Mutations in a nanobody directed at an IPExxxVDY family protein from Fulvivirga

The target sequence, which may be one domain of the protein, is MKKTRLIIDHEYEFDLLGVIASVKSYKLAWAINKKLDIRLVKQEDFILEMRNNGKANFINYLFDPETSYFHLFKNKSIEGENTHLVPELNHFDYIVKIDRHSQSFAKEEILKELKEVPWIEYIAAIEVEKLKSKDNFLT

The starting nanobody (VHH) sequence is QVQLVESGGGLVQSGDSLRLSCTASGRAVSLLDVGWYRQAPGKRRELVADIDIDDDITYADSVKGRFTISRDNTKDTVYLQMNSLKPEDTAVYYCNAFDATLEEEYWGKGTQVTVSS

Predicted complex (target, then binder):
């Protein structure tokens, strides 16, 4: 029996940015907080369940202002299986996820602001729809 | 109140060496992540080298093998040894410190390094 499920275009109602930065996560989170005037707070690790029954843990920061969720993830796992949250883009050290909720800031403005952060060596928007790993962000 | 004082900048020729010093007061340097940043005219400020409280060191690719960062906790001072200087190293060099316990960042006033051909 086949489950019928509508795939709605807004199922991936978030933007992703890839970040190259050599600093540790707590420094990057602080710098982003200062630049954007937001309050990323370290959370429990994000846990990705692997096909081999293994698990991988990722550093996770969240800012939750009621209108838009803002995450900072380390791309490489810190515990469990040695993998990446976005394996096809493993040259990024961090992934920023910005959930769209209203007419809040466009990702292009956030990208422009974060390019001014000295600890960020490179930052680019990621085309979510083309990622093989995009379902890792659906929770 | 943490204050950072840089010294050791100057005018040198290509191939020369300089040693920059950053002395901290108001907080032991062993409790700070300390780094060197530089800014050339018309460019954004960029990381050069950083040493954190665990003695983990990061270098910018453009300076690897030429620059060395080190810390002397007895003098509350962090050094940047700059060897084989190139004209593209010309910039104002800033000391930066981050106190993860207090969640505070500090900048020095900067020291000019000019490398002539």
């Amino acid at each position: 029996m086949k489950k019928t499920r509508l795939i709605i275009d807004h199922e991936y109602e978030f933007d992703l940015l890839g970040v190259i930065a050599s600093v540790k996560s707590y420094k990057l989170a602080w710098a982003i907080n200062k630049k954007l005037d937001i309050r990323l707070v370290k959370q429990e690790d994000f846990i990705l369940e692997m096909r081999n029954n293994g698990k991988a843990n990722f550093i996770n920061y969240l800012f939750d202002p009621e209108t838009s969720y803002f995450h900072l993830f380390k791309n490489k796992s810190i515990e469990g299986e040695n993998t990446h949250l976005v394996p096809e883009l493993n040259h990024f050290d961090y992934i920023v996820k910005i959930d769209r909720h209203s007419q809040s800031f466009a990702k292009e403005e956030i990208l422009k602001e974060l390019k001014e952060v000295p600890w960020i060596e490179y930052i680019a928007a990621i085309e979510v729809e083309k990622l093989k790993s995009k379902d890792n962000f659906l929770t | 109140q943490v204050q950072l004082v840089e010294s050791g900048g100057g005018l040198v020729q290509s191939g020369d060496s300089l040693r920059l010093s950053c002395t901290a007061s108001g907080r032991a340097v062993s409790l700070l992540d300390v780094g060197w940043y530089r800014q050339a005219p018309g460019k954004r400020r960029e990381l050069v080298a950083d040493i954190d409280i665990d003695d983990d060191i990061t270098y910018a690719d453009s300076v690897k093998g030429r620059f060395t960062i080190s810390r002397d906790n007895t003098k509350d001072t962090v050094y940047l040894q700059m060897n084989s200087l190139k004209p593209e190293d010309t910039a104002v060099y800033y000391c930066n410190a981050f106190d993860a316990t207090l969640e505070e960042e500090y900048w020095g006033k900067g020291t000019q390094v000019t490398v002539s051909s």

The site centers on a target helix bearing Tyr26, Lys27 and Trp30, with Lys24 in an adjacent loop. Initially, nanobody Asp33 (CDR1) and Asp50 (CDR2) pair with Lys27, while Asp52, Asp54 and Asp56 (CDR2) pair with Lys24. CDR3 rests against the helix, and framework residues Tyr37 and Arg44 meet the target stretch from Val117 to Ile120.

All structures and binding effects here are computed, not measured, and may be mistaken. Numbering is sequential along each chain and follows no antibody scheme. Every mutation is in the nanobody, and each mutant is made from and compared with the template, the best design so far.

With Asp33→Ala, Asp50→Glu and Asp56→Val, predicted binding is weaker. The model cannot place this mutant reliably, so its contacts are unknown. Alanine and valine lack the charge that pairs with target Lys27 and Lys24, and alanine also cannot keep the hydrogen bond to target Tyr26. These losses are plausible causes.

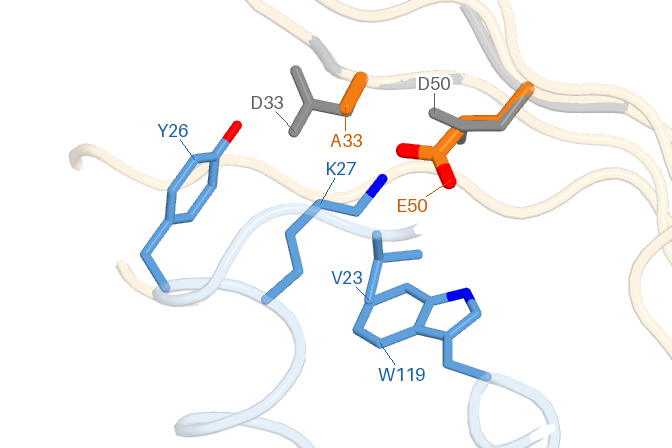
Asp50→Glu and Asp33→Ala, laid onto the template's pose near target Tyr26, Lys27 and Trp119, with old side chains gray, new ones orange and target residues blue. Each close-up shows one of several predicted models, with close polar atoms joined by dashes; some don't hold up in repeat predictions, and the text doesn't count them.

The mutant carrying Asp50→Asn, Phe98→Ala and Glu103→Asn is predicted to bind worse, and its pose is uncertain. Asparagine cannot form the salt bridge from position 50 to target Lys27, and Glu103 in CDR3 only grazes target Trp30. Phe98, also in CDR3, lies against target Tyr26, Lys27 and Trp30, so alanine may leave a hollow there.

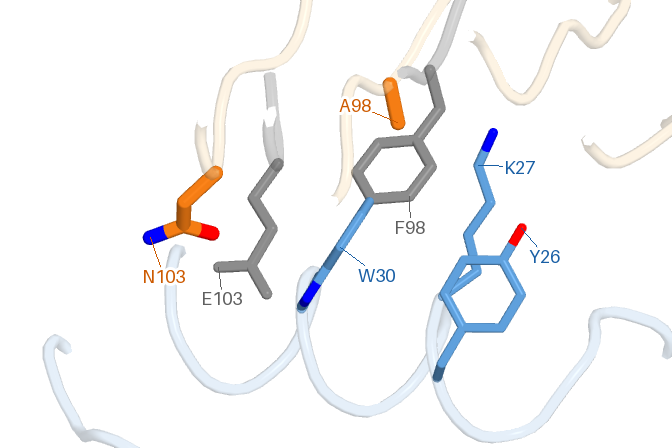
Phe98→Ala and Glu103→Asn beside target Tyr26, Lys27 and Trp30.

Combining Asp33→Gln with Asp54→Ile weakens predicted binding, with no dependable pose. Glutamine can still form hydrogen bonds, but neither new residue can balance the positive charge of target Lys27 or Lys24.

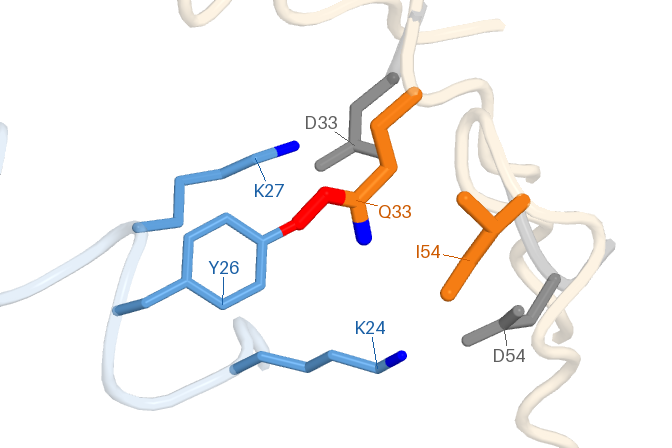
Asp33→Gln and Asp54→Ile with target Lys24, Tyr26 and Lys27.

Asp50→Gln together with Asn96→Asp gives stronger predicted binding, and this mutant becomes the template. Gln50 trades the salt bridge with target Lys27 for packing and a hydrogen bond to the backbone of target Ser22. In CDR3, Asn96 only brushes target Trp119, whereas Asp96 packs and hydrogen-bonds with it. Nanobody Glu105 also reaches Trp119, and Arg44 gains a hydrogen bond to the backbone of target Lys115. The new contacts appear to outweigh the lost ones, which include the bridge from Asp33 to Lys27.

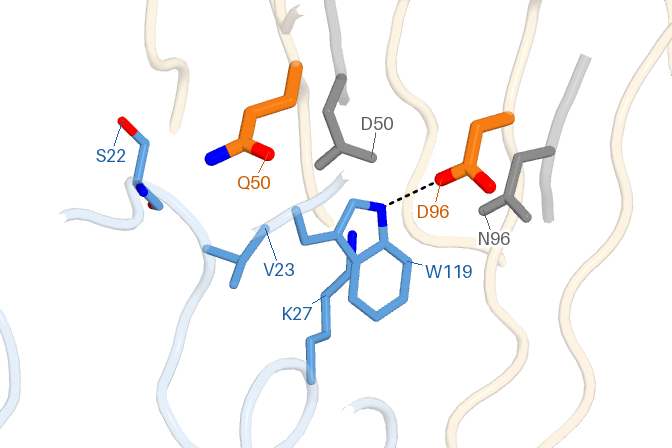
Asp50→Gln and Asn96→Asp near target Ser22, Lys27 and Trp119.

Phe98→Leu makes predicted binding much weaker, and no reliable pose emerges. In this template the phenyl ring touches target Trp119 as well as Tyr26, Lys27 and Trp30. Leucine is smaller and may not span that surface.

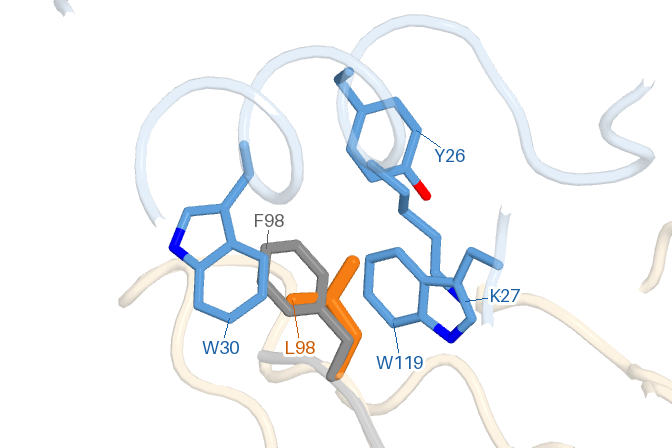
Phe98→Leu, laid onto the template's pose among target Tyr26, Lys27, Trp30 and Trp119.

A mutant with Asp33→Glu, Ala100→Ser and Glu103→Val is predicted to bind better and replaces the template. Glu33, longer by a methylene, keeps the hydrogen bond to target Tyr26 and restores the salt bridge with Lys27. Ser100 in CDR3 packs against Tyr26 as alanine did, and its backbone now hydrogen-bonds to target Tyr61, on a strand. Val103 gives up the glutamate's backbone hydrogen bond to Trp30 but nestles against target Ala29, Trp30 and Tyr61, a largely nonpolar patch suited to a hydrocarbon side chain.

The pose also shifts. Nanobody Ile53 meets Tyr26, and Thr101 packs against target Lys42 with a hydrogen bond between their backbones. In the framework, Tyr37 stops packing on target Trp119, and Arg44 releases the backbone of Lys115 and Val117. The gain cannot be assigned to any one mutation.

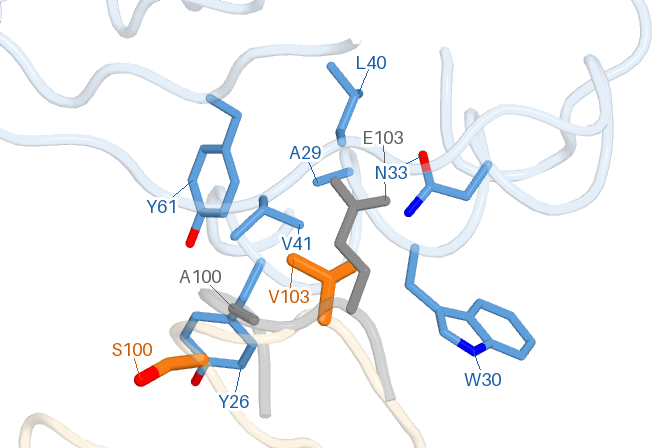
Glu103→Val and Ala100→Ser, with the old nanobody laid onto the new pose near target Tyr26, Ala29, Trp30 and Tyr61.

Predicted binding falls sharply with Glu33→Asp, Asp52→Ser and Val103→Glu, and the placement becomes uncertain. Two of these undo the preceding changes, shortening the reach toward target Lys27 and returning a charge to the nonpolar patch. Serine also removes a negative partner of target Lys24. Any of these could contribute.

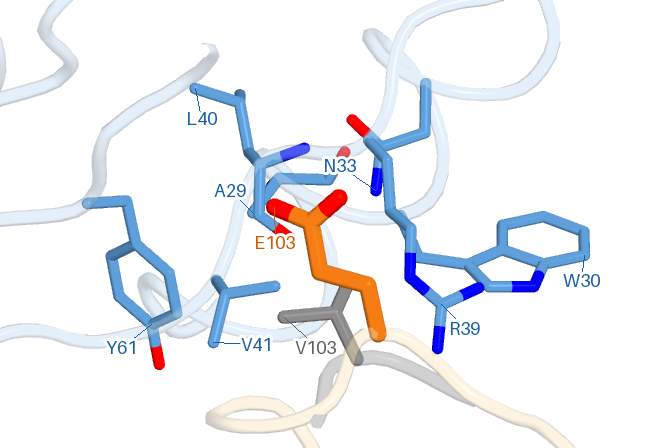
Val103→Glu, laid onto the template's pose near target Ala29, Trp30 and Tyr61.

Ser100→Arg is predicted to bind far worse and yields no trustworthy pose. Serine sits close to target Tyr26 and Tyr61. A long, positive side chain may not fit there, and it could be repelled by the site's lysines.

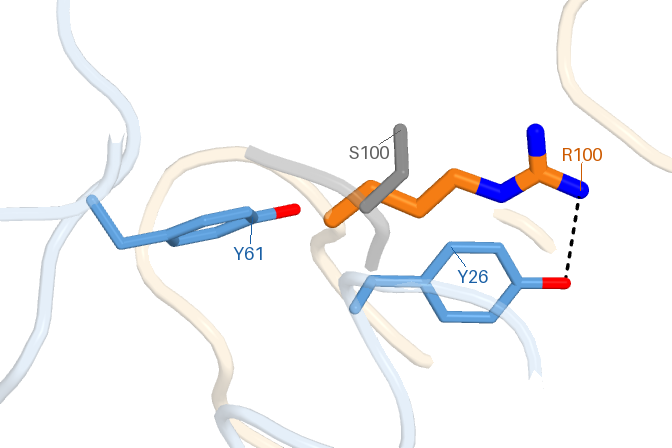
Ser100→Arg beside target Tyr26 and Tyr61.

For Ile53→Lys with Asp99→Trp, predicted binding is much weaker and the pose is unresolved. Lysine replaces a nonpolar CDR2 contact with target Tyr26 and adds positive charge to the loop that holds target Lys24. Asp99 in CDR3 has no lasting target contact, so any effect of tryptophan may come through bulk or loop shape.

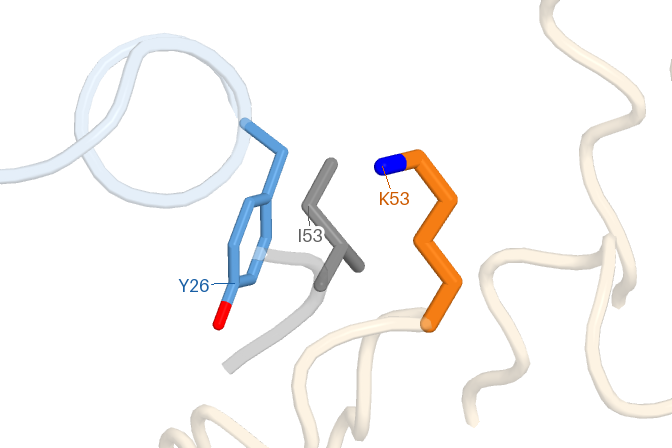
Ile53→Lys next to target Tyr26.

Phe98→Thr and Leu102→Ile together greatly weaken predicted binding, leaving no reliable pose. Leu102 in CDR3 only skims target Leu40 and Val41. The small, polar threonine seems the likelier cause, since it would cover little of target Tyr26 and Trp30, but the two mutations are not separated.

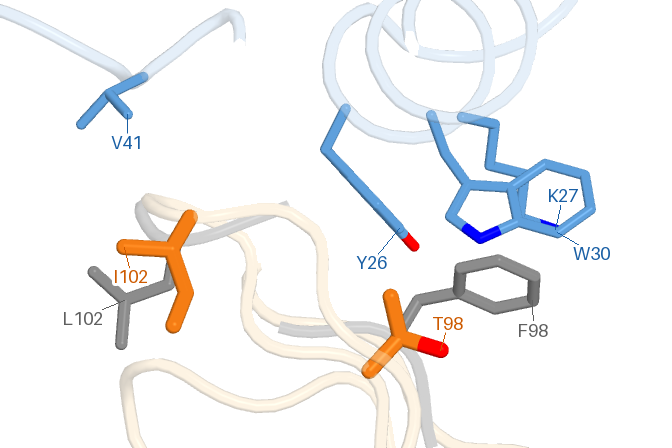
Phe98→Thr and Leu102→Ile with target Tyr26, Lys27, Trp30 and Val41.

The pair Glu33→Val and Val103→Thr is predicted to bind much worse, and the model settles on no pose. Valine at 33 can make neither the hydrogen bond to target Tyr26 nor the salt bridge to Lys27. Threonine at 103 keeps valine's shape but would bring a hydroxyl into the nonpolar patch.

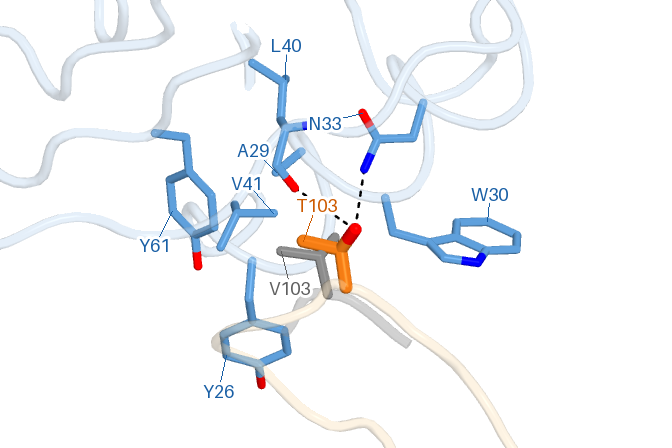
Val103→Thr near target Ala29, Trp30 and Tyr61.

With Asp52→Asn and Asp99→Ala, predicted binding is far weaker and the pose is in doubt. Asparagine preserves size but not charge, which suggests that the salt bridge to target Lys24 matters. An indirect role for Asp99 in shaping CDR3 is also possible.

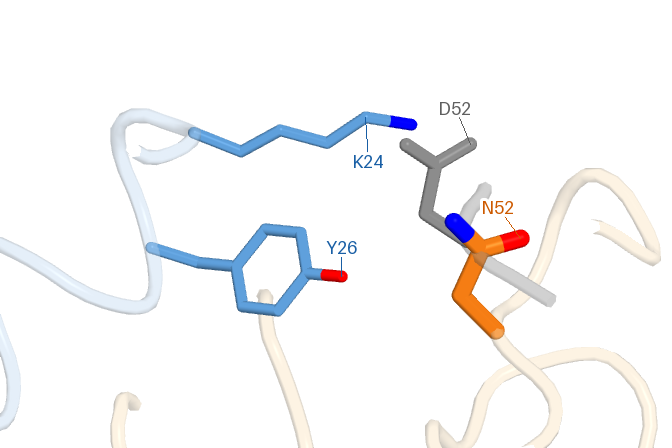
Asp52→Asn beside target Lys24 and Tyr26.

Phe98→Leu, made on the present template, gives much stronger predicted binding and is carried forward. Leucine touches the same target residues as phenylalanine, Tyr26, Lys27 and Trp30, so the contacts alone do not explain the gain. The same mutation fared badly when the ring also reached target Trp119. After the shift in pose, the space may suit a smaller, branched side chain.

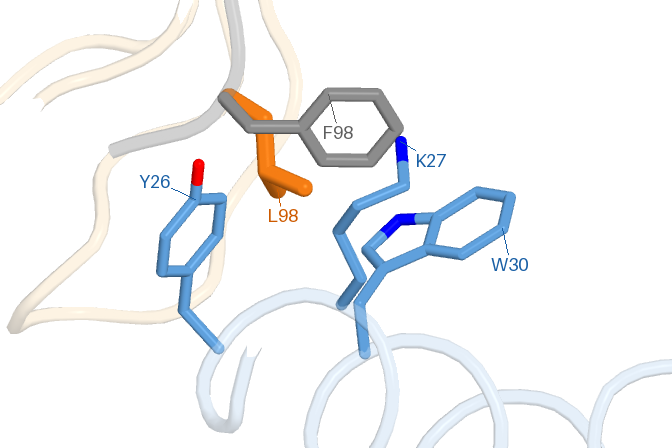
Phe98→Leu against target Tyr26, Lys27 and Trp30.

Introducing Glu33→Tyr and Ser100→Met leaves predicted binding far weaker, without a credible pose. Tyrosine cannot form the salt bridge to target Lys27, and both larger side chains may crowd target Tyr26.

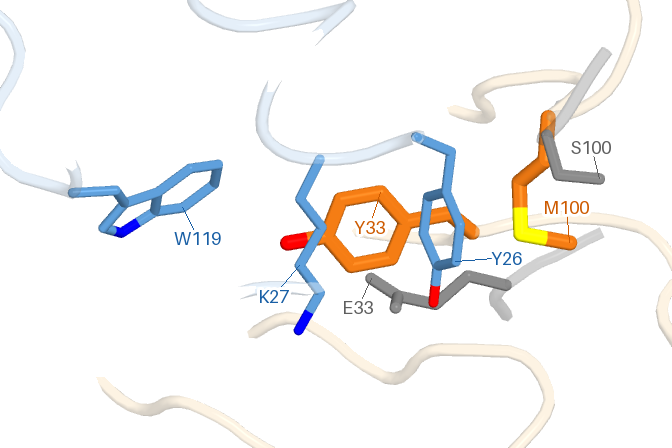
Glu33→Tyr and Ser100→Met near target Tyr26, Lys27 and Trp119.

The combination of Ser100→Met, Val103→Thr and Glu105→Ile is predicted to bind far worse and cannot be placed reliably. Glu105 in CDR3 has only a glancing contact with target Trp30. Bulk at 100 and polarity at 103, both near target Tyr61, are more plausible causes, though neither of these mutations is tested alone.

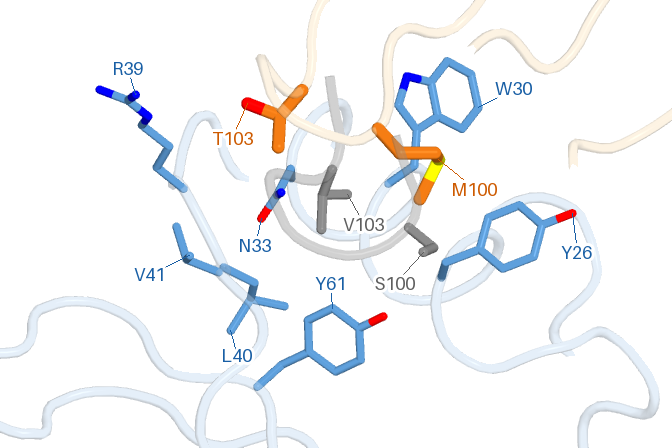
Val103→Thr and Ser100→Met near target Tyr26, Trp30 and Tyr61.

Asp54→Trp sharply weakens predicted binding. The indole ring packs against target Lys24, but the salt bridge is gone. This single mutation suggests that packing is a poor substitute for charge here, even with nanobody Asp52 and Asp56 still present.

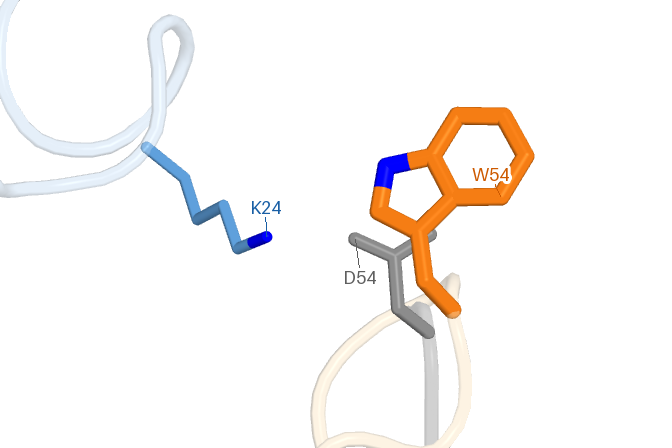
Asp54→Trp beside target Lys24.

Thr101→Asn with Leu102→Pro is predicted to bind much worse. Asn101 still packs against target Lys42 but loses the backbone hydrogen bond, and Pro102 loses leucine's light contact with target Leu40 and Val41. The bond from Ser100 to target Tyr61 also disappears. Proline's restricted backbone may reshape CDR3, and new contacts from nanobody Glu104 to target Arg39 and Glu105 to Trp30 evidently do not compensate.

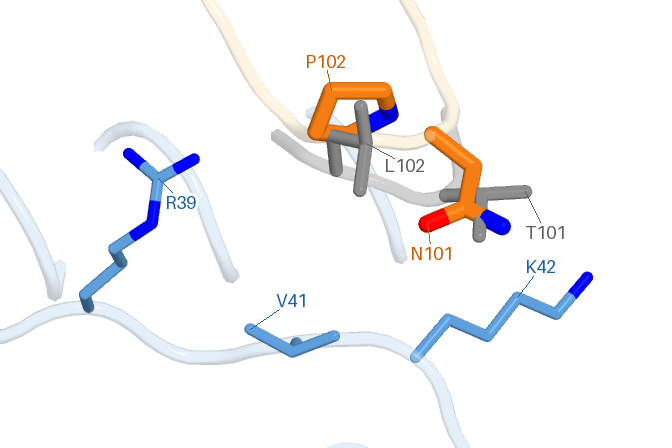
Thr101→Asn and Leu102→Pro with target Arg39, Val41 and Lys42.

Predicted binding is far weaker for Leu98→Met with Val103→Met. Met98 keeps target Tyr26 and Trp30 but loses Lys27, while Met103 adds Tyr26 to valine's partners. Nanobody Glu104 gains a salt bridge with target Arg39, as does the Leu102 backbone a hydrogen bond. The contacts do not readily explain so large a loss, although flexible methionines may fit less snugly than branched residues.

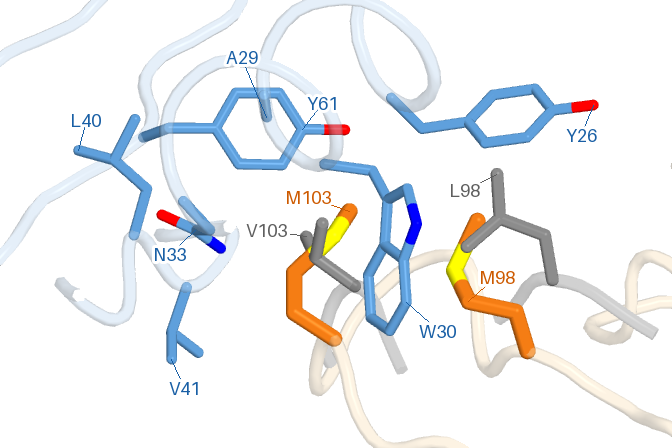
Val103→Met and Leu98→Met near target Tyr26, Ala29, Trp30 and Tyr61.

The best design overall carries Asp33→Glu, Asp50→Gln, Asn96→Asp, Phe98→Leu, Ala100→Ser and Glu103→Val. It is predicted to bind far better than the starting nanobody, and its interface is modelled with confidence.

Its sequence is QVQLVESGGGLVQSGDSLRLSCTASGRAVSLLEVGWYRQAPGKRRELVAQIDIDDDITYADSVKGRFTISRDNTKDTVYLQMNSLKPEDTAVYYCDALDSTLVEEYWGKGTQVTVSS

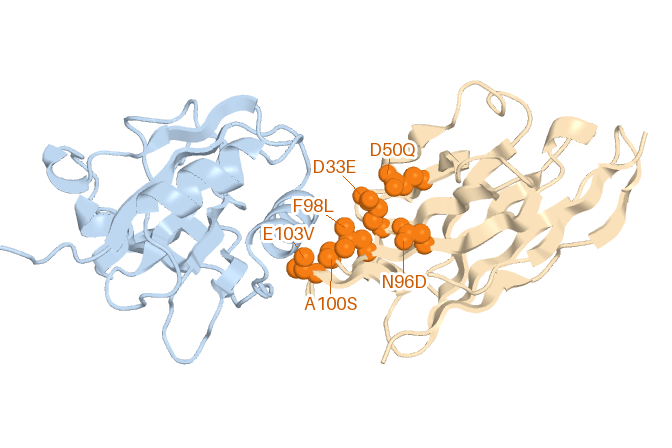
The whole final complex, with the target pale blue, the nanobody pale orange and side chains that differ from the start as orange spheres.

The predictions favor a binder that meets the target's lysines with acids and its aromatic residues with compact hydrophobic side chains. Glutamate at nanobody position 33 serves target Tyr26 and Lys27, and aspartates at 52, 54 and 56 engage Lys24. Ile53 and Leu98 cover Tyr26, with Leu98 extending to Lys27 and Trp30, while Val103 fills the patch formed by Ala29, Trp30 and Tyr61. A small residue at 100 and threonine at 101 accompany backbone hydrogen bonds to target Tyr61 and Lys42.

In this pose, the predictions disfavor neutralizing those acids, adding positive charge at 53 or 100, enlarging 100, making 98 or 103 polar or replacing them with methionine, and putting proline at 102. Many of these preferences rest on combined mutations and are tentative. Position 98 shows that the favored side chain can change with the rest of the interface, so a mutation rejected on one template may merit another test after the pose moves.